# An antibody Fv against a Veillonella helix-turn-helix regulator

The starting design is an antibody Fv whose heavy (VH) and light (VL) loops lie across a helix-turn-helix transcriptional regulator from Veillonella. All structures here are models, and every effect on binding is an estimate that no experiment has checked.

Target sequence: MKKHAKLKGLRNQCDLSQKKVGEQLGITAQAYNSKENGKTQFTYSECLVIRDMLAERLGTTLTIDELFA

Starting design: VH: EVQLVESGGGLVQPGGSLRLSCATSGYTDDGYALHWMRQAPGKGLEWVAGIALANGRTSYADSVKGRFTISVDKSKNTLYLQMNSLRAEDTAVYYCARPGFPVLNEGGNYKSVWGQGTLVTVSS VL: DIQMTQSPSSLSASVGDRVTITCRASQDIEGTLNWYQQKPGKAPKLLIYYADNLQSGVPSRFSGSGSGTDYTLTISSLQPEDFATYYCQQRIDWPLTFGAGTKVEIK

Structure prediction before any mutation:
């Protein structure tokens, strides 16, 4: 599976740890790390939450495709 | 518990100015945005402005661009809306709101919060 | 800006009826849609987030569905306390636009 480099970049730009995002998704930091590095897949619900979380923090429009495709 | 309390509404003449305040309490994650919404009497809801707290980026509805300014004083935990060049169509109840973010696997805990609203009346 | 077209503007129904309210977005909003209930003199109350997720404390007779541009709020068995105005709101892009509202009246 494809590493999510743009997701990682934007998460770091927001000063969000993998643990913090994992808490929002109800998963561990290790589980989140696996998904962000492309070892396991995000569910659609997880993608929506992450996109909304980042977009709201940045005050910008983000799409699922640009973060997770 | 997160609470938002608006103040500063009142009667103002067309062309006048008014500053609304929204006191925030109960939650300290300053990476989210804050928003102003409004509702004219007997009418629907309208988004007015937003500010992203992490970077200070702002956005405005076309109907208020150039006349309204959204800002935050983090030291007072207060969101502001400076309203200039007021018009009759700006008459509304103004709400501040914090967006919610769902916590997955915790069953519907979205945590969106709206204030009670403050009335602005623009009339001669 | 994303326009939200909500229909109907009003409806009358009897207690126990199934009520359906629709919103259409002017472009794909990827399920990023909230439904609100508002009673006179009160701030809006969130019912549904991300199109089909029920907010905590909201009765299960409320449900949401849809994707892309077309979204629906359903009340499966209308109750007297459901007399209110309902609004959709897209949250994919600022400005965060609302539908015009649907006033639900009990016969």
């Amino acid at each position: 599976m494809k590493k999510h480099a743009k997701l990682k970049g934007l998460r770091n730009q927001c000063d969000l740890s993998q643990k913090k995002v994992g808490e929002q998704l109800g998963i561990t930091a290790q589980a989140y790390n696996s998904k962000e590095n492309g070892k396991t897949q995000f569910t659609y619900s997880e993608c929506l939450v992450i996109r909304d979380m980042l977009a709201e923090r940045l005050g910008t429009t983000l799409t699922i495709d640009e973060l997770f495709a | 518990e997160v609470q938002l309390v608006e103040s500063g509404g009142g009667l103002v003449q067309p062309g006048g100015s008014l500053r609304l305040s929204c006191a925030t309490s109960g939650y300290t994650d300053d990476g989210y945005a804050l928003h102003w919404m409004r509702q004219a009497p007997g009418k629907g809801l309208e988004w007015v402005a937003g500010i992203a707290l992490a970077n200070g980026r702002t956005s405005y509805a076309d109907s208020v661009k150039g006349r309204f300014t959204i800002s935050v004083d983090k030291s007072k935990n207060t969101l502001y809306l400076q309203m200039n060049s007021l018009r009759a169509e700006d008459t509304a109840v103004y709400y501040c709101a914090r967006p919610g973010f769902p916590v997955l696997n915790e069953g519907g805990n979205y945590k969106s919060v709206w204030g009670q609203g403050t009335l602005v009346t623009v009339s001669s | 800006d994303i326009q939200m077209t909500q229909s109907p503007s009003s409806l009358s129904a009897s207690v126990g009826d199934r009520v359906t309210i629709t919103c259409r977005a002017s472009q794909d909003i990827e399920g990023t849609l909230n439904w609100y209930q508002q009673k006179p003199g009160k701030a809006p109350k969130l019912l549904i987030y991300y199109a089909d997720n029920l907010q905590s404390g909201v009765p299960s007779r409320f449900s949401g569905s849809g994707s892309g541009t077309d979204y629906t709020l359903t009340i499966s068995s209308l109750q007297p306390e459901d007399f209110a105005t309902y609004y959709c709101q897209q949250r994919i892009d600022w400005p965060l636009t609302f539908g015009a509202g649907t006033k639900v009246e009990i016969k």

Numbering runs sequentially along each chain and follows no antibody scheme. Binder residues carry VH or VL, and unlabeled residues belong to the target.

The Fv sits over the helical stretch from Tyr44 to Leu58 and the loop that follows. VH His35 and VL Arg91 meet Glu56, VL Tyr50 covers Leu48, Val49 and Asp52, and CDR-H3 reaches across to Gln24. Each mutant is compared with the parent, the best design up to that point.

## Around Val49, Arg51 and Glu56

What does VH Pro102→His/VL Ile92→Gln do? The proline rests on Val49 and hydrogen-bonds to Gln24 through its backbone, while the isoleucine lies against Arg51. Predicted affinity is essentially unchanged, and the parent stays. VH His102 keeps only the Val49 contact, and VL Gln92 merely grazes the target. A new hydrogen bond from VH Tyr32 to Gln24 may offset the losses.

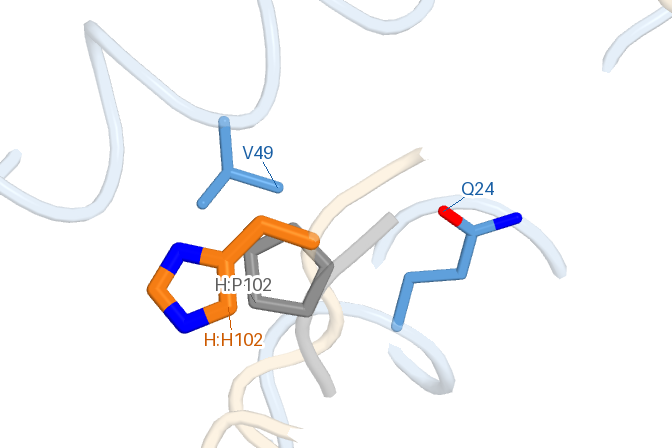
VH Pro102→His near Gln24 and Val49, with the old side chain gray, the new one orange and target residues blue. Throughout, dashed lines are the polar contacts of just the one model drawn; the description keeps to bonds found in a majority of the models.

How does VH Arg57→Lys/VL Glu30→Tyr/VL Thr32→Leu compare? VH Arg57 touches Gly59. VL Glu30 forms a salt bridge with Arg51 and hydrogen bonds with Tyr44 and the Ile64 backbone, and VL Thr32 also bonds to Arg51.

Predicted affinity increases, and this mutant becomes the parent. VH Lys57 adds a bond to the Gly59 backbone, VL Tyr30 retains the backbone bond to Tyr44, and VL Leu32 packs against Leu48 and Arg51. The backbones of VL Arg91 and VL Ile92 now hydrogen-bond to Arg51. The arginine's polar needs thus seem to be met while nonpolar packing is added, though no single edit can claim the gain.

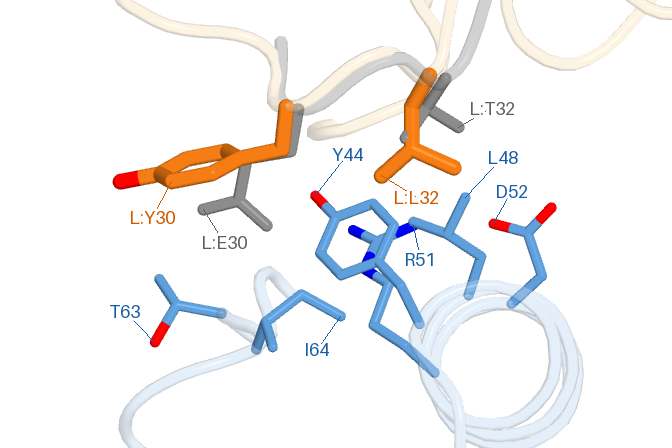
VL Glu30→Tyr/VL Thr32→Leu with Tyr44, Leu48, Arg51 and Ile64.

What follows from VH Ala33→Asn/VL Leu96→Thr? The alanine sits against Glu56, joined backbone to backbone, and the leucine only brushes that residue. Predicted binding is far weaker. No reliable pose emerges, so crowding by the larger asparagine is only a guess.

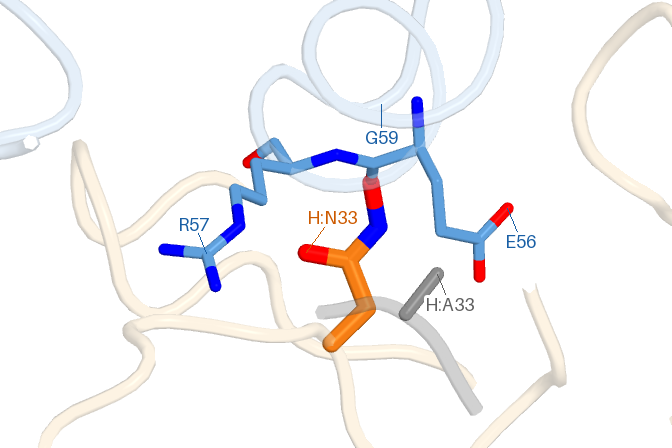
VH Ala33→Asn beside Glu56, Arg57 and Gly59.

## The loop at Thr61 and the heavy-chain side

VL Asp93 lies on Thr61 and hydrogen-bonds to it, so what comes of VL Asp93→Gln? Predicted affinity holds level, and the edit is not kept. Glutamine preserves the packing without the bond, suggesting that this bond brings little net benefit.

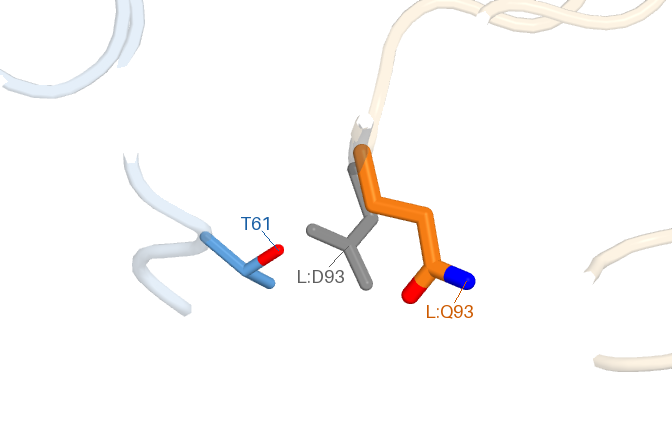
VL Asp93→Gln next to Thr61.

What about VH Ala54→Arg/VH Phe101→Tyr? The alanine touches Arg57. The phenylalanine covers Asp52, Met53 and Glu56, with a backbone bond to Gln24.

Predicted binding is much stronger, and both edits pass into the new parent. The pose shifts: VH Arg54 forms a salt bridge with Asp15, while VH Tyr101 hardly meets the target. Glu56 loses VH His35 and VH Pro99 but gains a salt bridge with VH Arg98, and the VH Val103 backbone bonds to Gln24. The new charge pairs plausibly drive the gain, but the two edits are never separated.

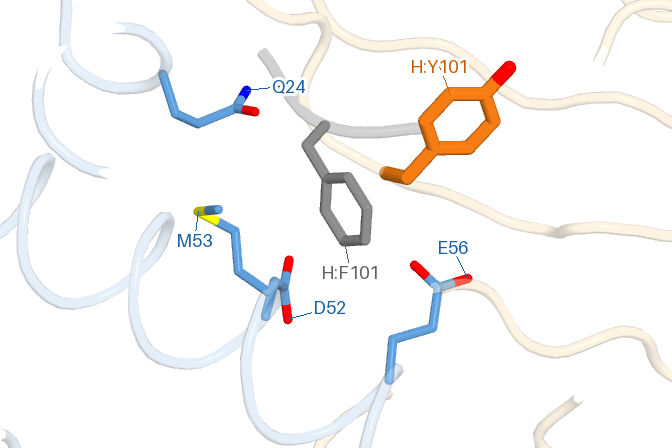
VH Phe101→Tyr with Gln24, Asp52, Met53 and Glu56.

How does VL Arg91→Tyr/VL Asp93→Thr fare? The arginine pairs with Asp52 and bonds to Arg51 through its backbone, and the aspartate still bonds to Thr61. Predicted affinity decreases. VL Thr93 preserves the Thr61 contacts and VL Tyr91 the backbone bond, but the salt bridge is gone, as is some packing on Ile64 and Val49. The missing charge may contribute, although the threonine cannot be cleared.

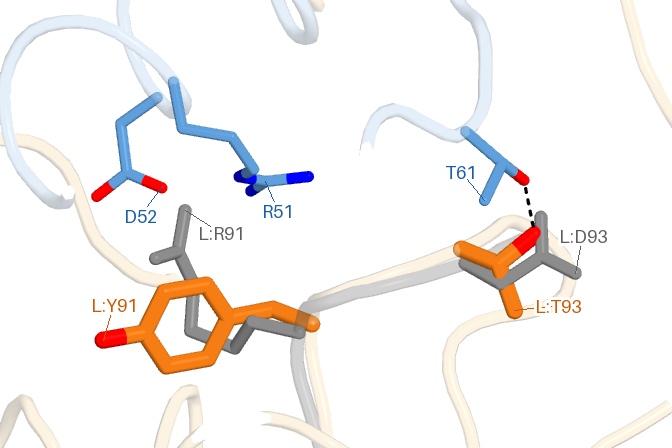
VL Arg91→Tyr/VL Asp93→Thr with Arg51, Asp52 and Thr61.

And VL Asp93→Ser, replacing that same partner of Thr61? Predicted binding is stronger, so serine joins the parent. It touches Thr61 without a hydrogen bond, and no new contact explains the gain. Perhaps a small, neutral polar group fits here more easily than either a carboxylate or the longer glutamine.

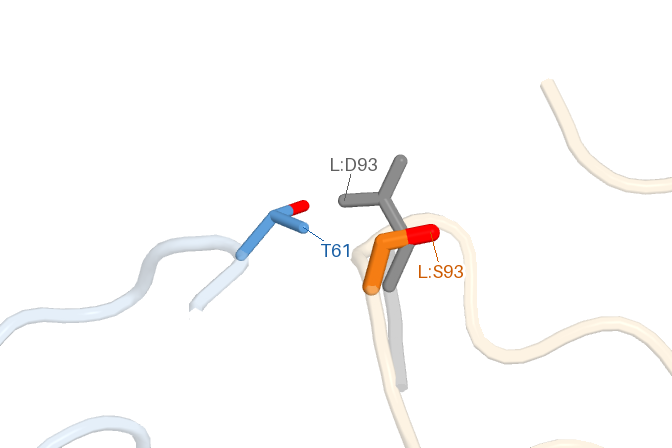
VL Asp93→Ser next to Thr61.

What happens with VL Ser93→Ile, where serine simply rests on Thr61? Predicted affinity falls. Isoleucine also touches Thr61 and VL Arg91 pairs with Asp52, but VH Lys57 loses its bond to Gly59. A branched, nonpolar side chain may disturb how the Fv settles on this loop.

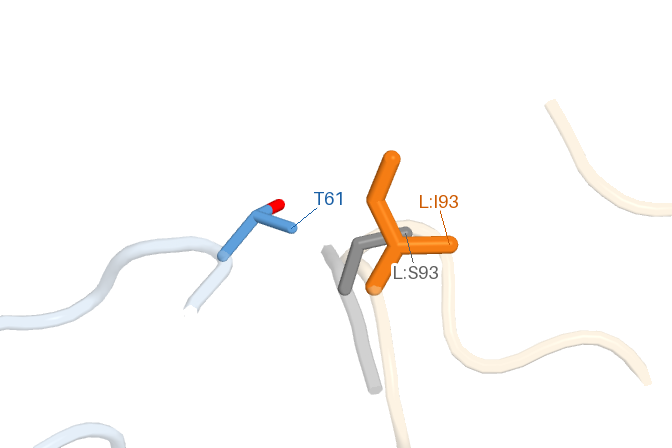
VL Ser93→Ile next to Thr61.

What is the effect of VH Tyr110→Leu/VL Ile92→Leu? The tyrosine skims Asp52, while the isoleucine packs on Thr63 and bonds to Arg51 through its backbone. Predicted binding is weaker. Both leucines keep those contacts, and VL Leu92 adds Thr61. VL Arg91 pairs with Asp52 but also approaches the like-charged Arg51, a possible cost, though the contacts give no clear explanation.

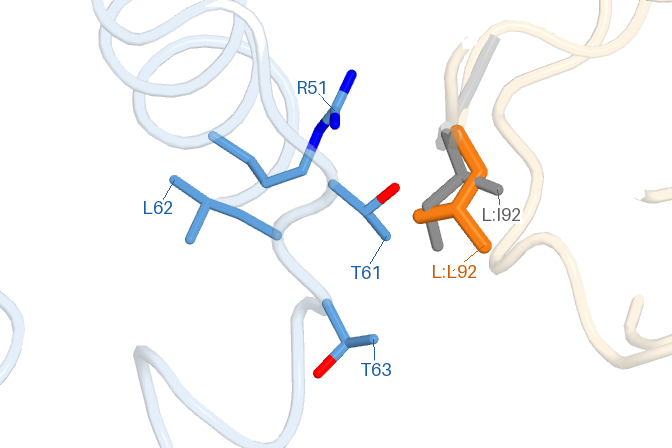
VL Ile92→Leu with Arg51, Thr61, Leu62 and Thr63.

Now consider VH Ala33→Pro/VH Tyr110→Arg. The alanine packs against Glu56 and makes a backbone bond to it, and the tyrosine is at the fringe of Asp52. What results? Predicted affinity drops steeply, and no dependable pose is found. Proline has no backbone NH to donate and restricts the loop, which could matter here, but the arginine may share responsibility.

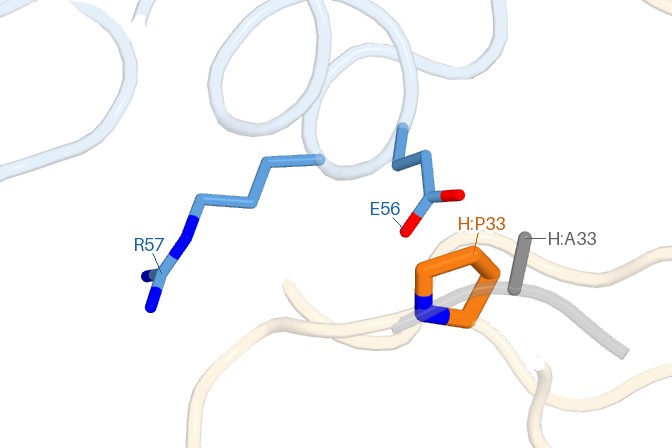
VH Ala33→Pro beside Glu56 and Arg57.

## The helical face and its edges

Where does VH Asp29→Gln/VH Arg98→Leu/VL Tyr50→Phe lead? The VH residues form salt bridges with Arg57 and Glu56, respectively. VL Tyr50 lies over Leu48 and Asp52 and hydrogen-bonds to the latter. Predicted binding weakens greatly. Neither new VH residue holds a steady contact, and VL Phe50 packs but lacks the bonding hydroxyl. Losing these polar links together probably outweighs the salt bridges VL Arg91 picks up.

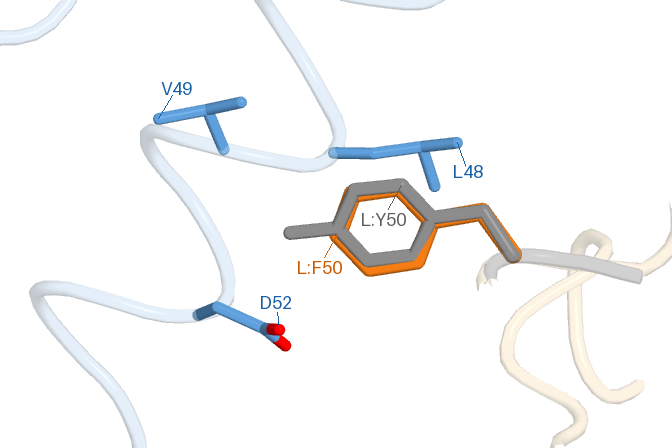
VL Tyr50→Phe over Leu48, Val49 and Asp52.

What does VH Tyr110→Phe/VL Tyr50→Arg bring, given that the first tyrosine grazes Asp52 and the second bonds to it and covers Leu48? The decrease in predicted affinity is large. VH Phe110 stays marginal, and VL Arg50 touches Leu48 without forming a salt bridge to Asp52. VL Tyr30 also loses Asp65. An opposite charge nearby seems a poor substitute for a well-placed ring.

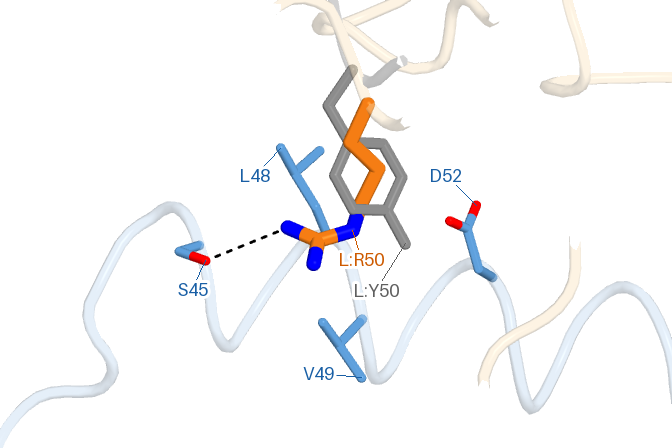
VL Tyr50→Arg with Ser45, Leu48, Val49 and Asp52.

What of VL Tyr30→Ser/VL Tyr50→Arg? In this parent VL Tyr30 spreads over Thr63, Ile64 and Asp65, bonding to Asp65 and, by its backbone, to Tyr44. VL Tyr50 holds Leu48 and Asp52. Predicted binding is much weaker. Both replacements make only glancing contact, and VH Asp29 loses Arg57. Other residues pick up Asp52, but apparently cannot make up for two aromatic surfaces.

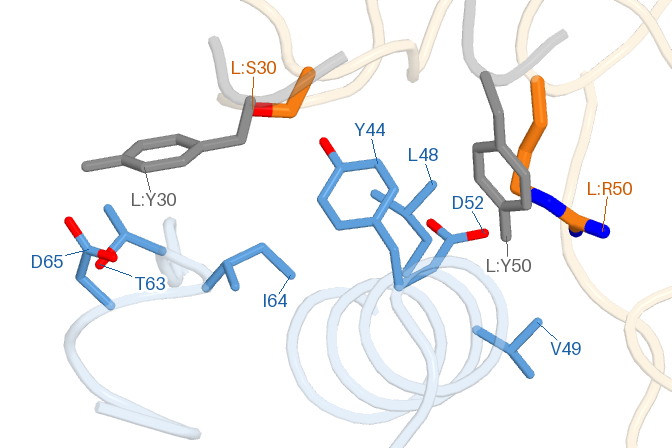
VL Tyr30→Ser/VL Tyr50→Arg with Tyr44, Leu48, Asp52 and Asp65.

How does the interface take VH Gly31→Ile/VL Ser93→Asp? The glycine lightly touches Glu56 and Arg57, and the serine rests on Thr61. Predicted affinity decreases sharply. VL Asp93 restores the Thr61 bond, but VH Ile31 finds no stable contact, VH Asp29 loses its salt bridge, and VH Ala33 loses its backbone bond. Aspartate has already proved less favorable than serine in the predictions, and replacing the flexible glycine may also distort CDR-H1.

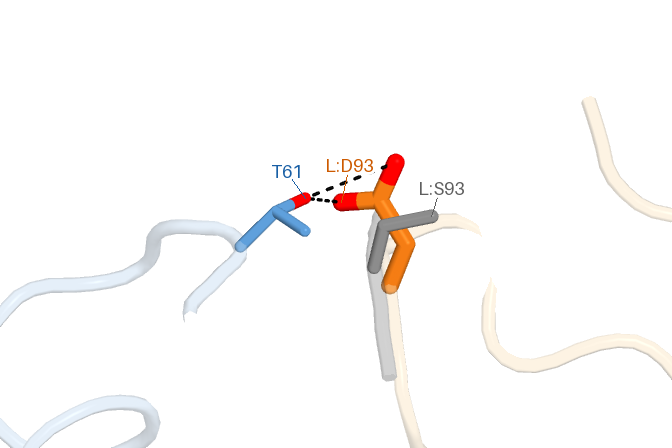
VL Ser93→Asp next to Thr61.

What comes of VH Tyr32→Arg/VL Tyr50→Trp? The VH tyrosine just reaches Glu56, while the VL tyrosine has its usual hold on Leu48 and Asp52. Predicted binding is far weaker. VH Arg32 forms a salt bridge with Asp52 but lies near the positive Arg57, and VL Trp50 packs without the hydrogen bond. The bonds from VH Asp29 and VH Ala33 disappear too, so the new contacts seem to cost more than they supply.

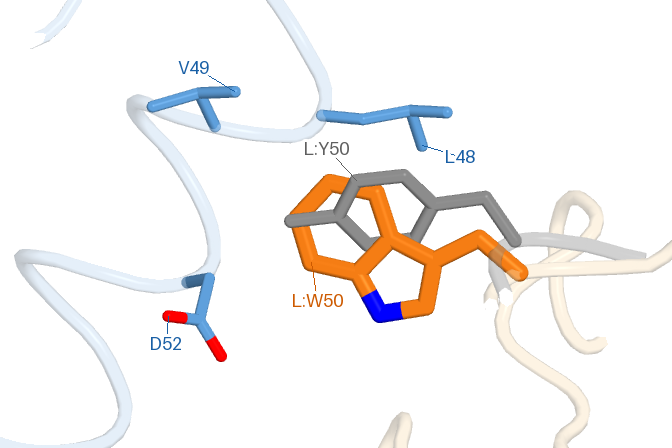
VL Tyr50→Trp over Leu48, Val49 and Asp52.

VL Leu32 nestles against Leu48 and Arg51, so what does VL Leu32→His do? Predicted affinity suffers a large decrease. Histidine touches the same residues, but VL Tyr30 loses packing on Asp65 and VL Ile92 on Thr63. A flat, polar ring probably fits less well than leucine against Leu48 and the aliphatic stem of Arg51, unsettling its neighbors.

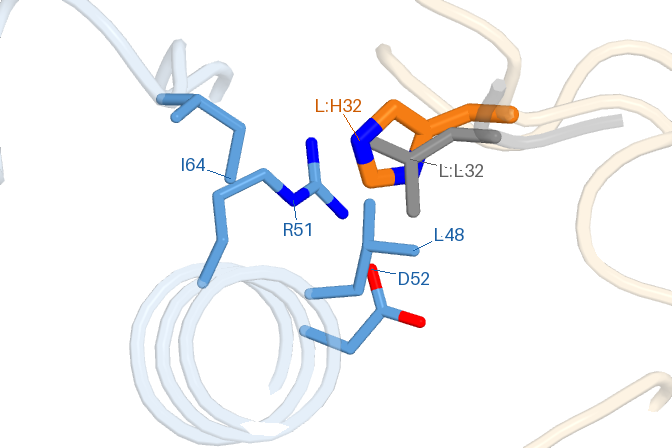
VL Leu32→His with Leu48, Arg51, Asp52 and Ile64.

And VL Tyr30→His, at the residue that bonds to Tyr44 and spans Thr63 to Asp65? Predicted binding is weaker. Histidine only brushes Tyr44, Thr63 and Asp65, which suggests that the site rewards tyrosine's longer reach and hydroxyl.

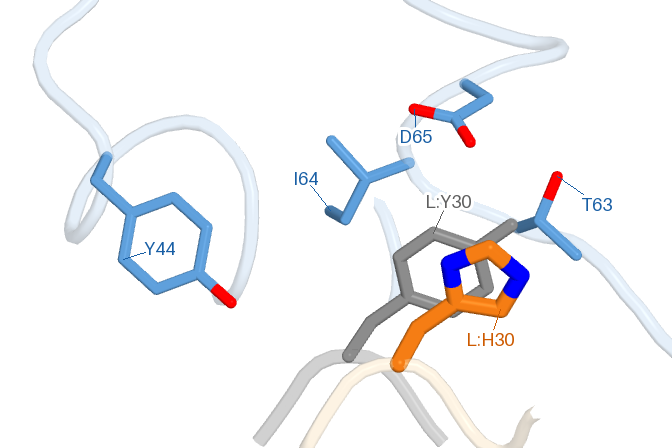
VL Tyr30→His with Tyr44, Thr63, Ile64 and Asp65.

How does VH Leu104→Phe/VL Tyr50→Ser turn out? The leucine leans on Gln24, and the tyrosine on Leu48 and Asp52. Predicted affinity decreases. VH Phe104 extends its contact to Leu25 and Gly26, but VL Ser50 scarcely reaches Leu48, and VL Tyr30 loses its bond to Asp65. Extra packing at the edge may not repay the central loss.

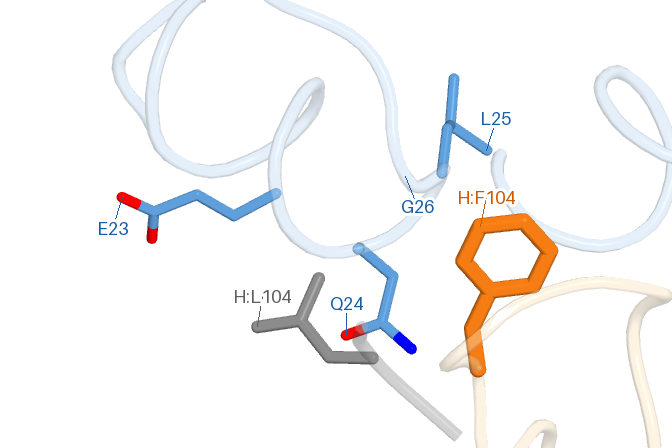
VH Leu104→Phe with Glu23, Gln24, Leu25 and Gly26, the old binder laid onto the new pose.

## What this target wants

The best design carries VH Ala54→Arg/VH Arg57→Lys/VH Phe101→Tyr and VL Glu30→Tyr/VL Thr32→Leu/VL Asp93→Ser. Its predicted binding is far stronger than that of the start, with moderate confidence in the modeled interface.

Final design: VH: EVQLVESGGGLVQPGGSLRLSCATSGYTDDGYALHWMRQAPGKGLEWVAGIALRNGKTSYADSVKGRFTISVDKSKNTLYLQMNSLRAEDTAVYYCARPGYPVLNEGGNYKSVWGQGTLVTVSS VL: DIQMTQSPSSLSASVGDRVTITCRASQDIYGLLNWYQQKPGKAPKLLIYYADNLQSGVPSRFSGSGSGTDYTLTISSLQPEDFATYYCQQRISWPLTFGAGTKVEIK

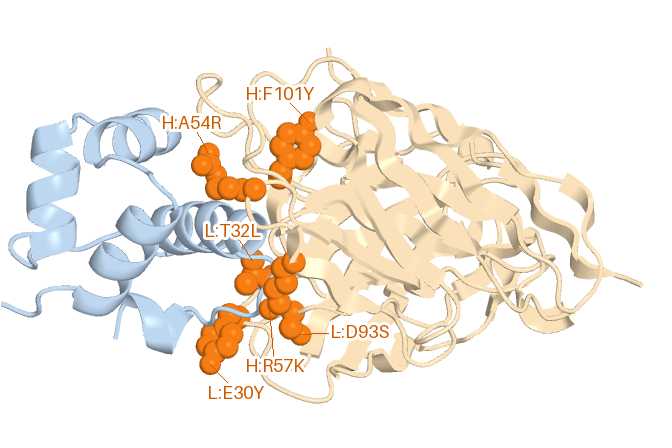
The whole final complex, with the target pale blue, the binder pale orange and side chains that differ from the start as orange spheres.

On the light chain, the predictions favor tyrosine at VL 30 to reach Thr63 through Asp65, leucine at VL 32 against Leu48 and Arg51, and a small, neutral serine at VL 93 beside Thr61. Single edits support each choice. The backbones of VL 91 and VL 92 hold Arg51. Tyrosine at VL 50 both covers Leu48 and bonds to Asp52, and every mutant replacing it has weaker predicted binding, though each also carries other edits.

On the heavy chain, the predictions favor complementary charges: VH Arg54 for Asp15, VH Arg98 for Glu56 and VH Asp29 for Arg57. VH Lys57 bonds to the Gly59 backbone, and CDR-H3 meets Gln24 and Val49. Paired edits also suggest keeping VH Gly31 and VH Ala33 small.

The predictions argue against histidine at VL 30 or VL 32, isoleucine at VL 93, and changes that break CDR-H1's hold on Glu56 and Arg57. They also discourage adding a charge or hydrogen bond at the expense of packing that already fits.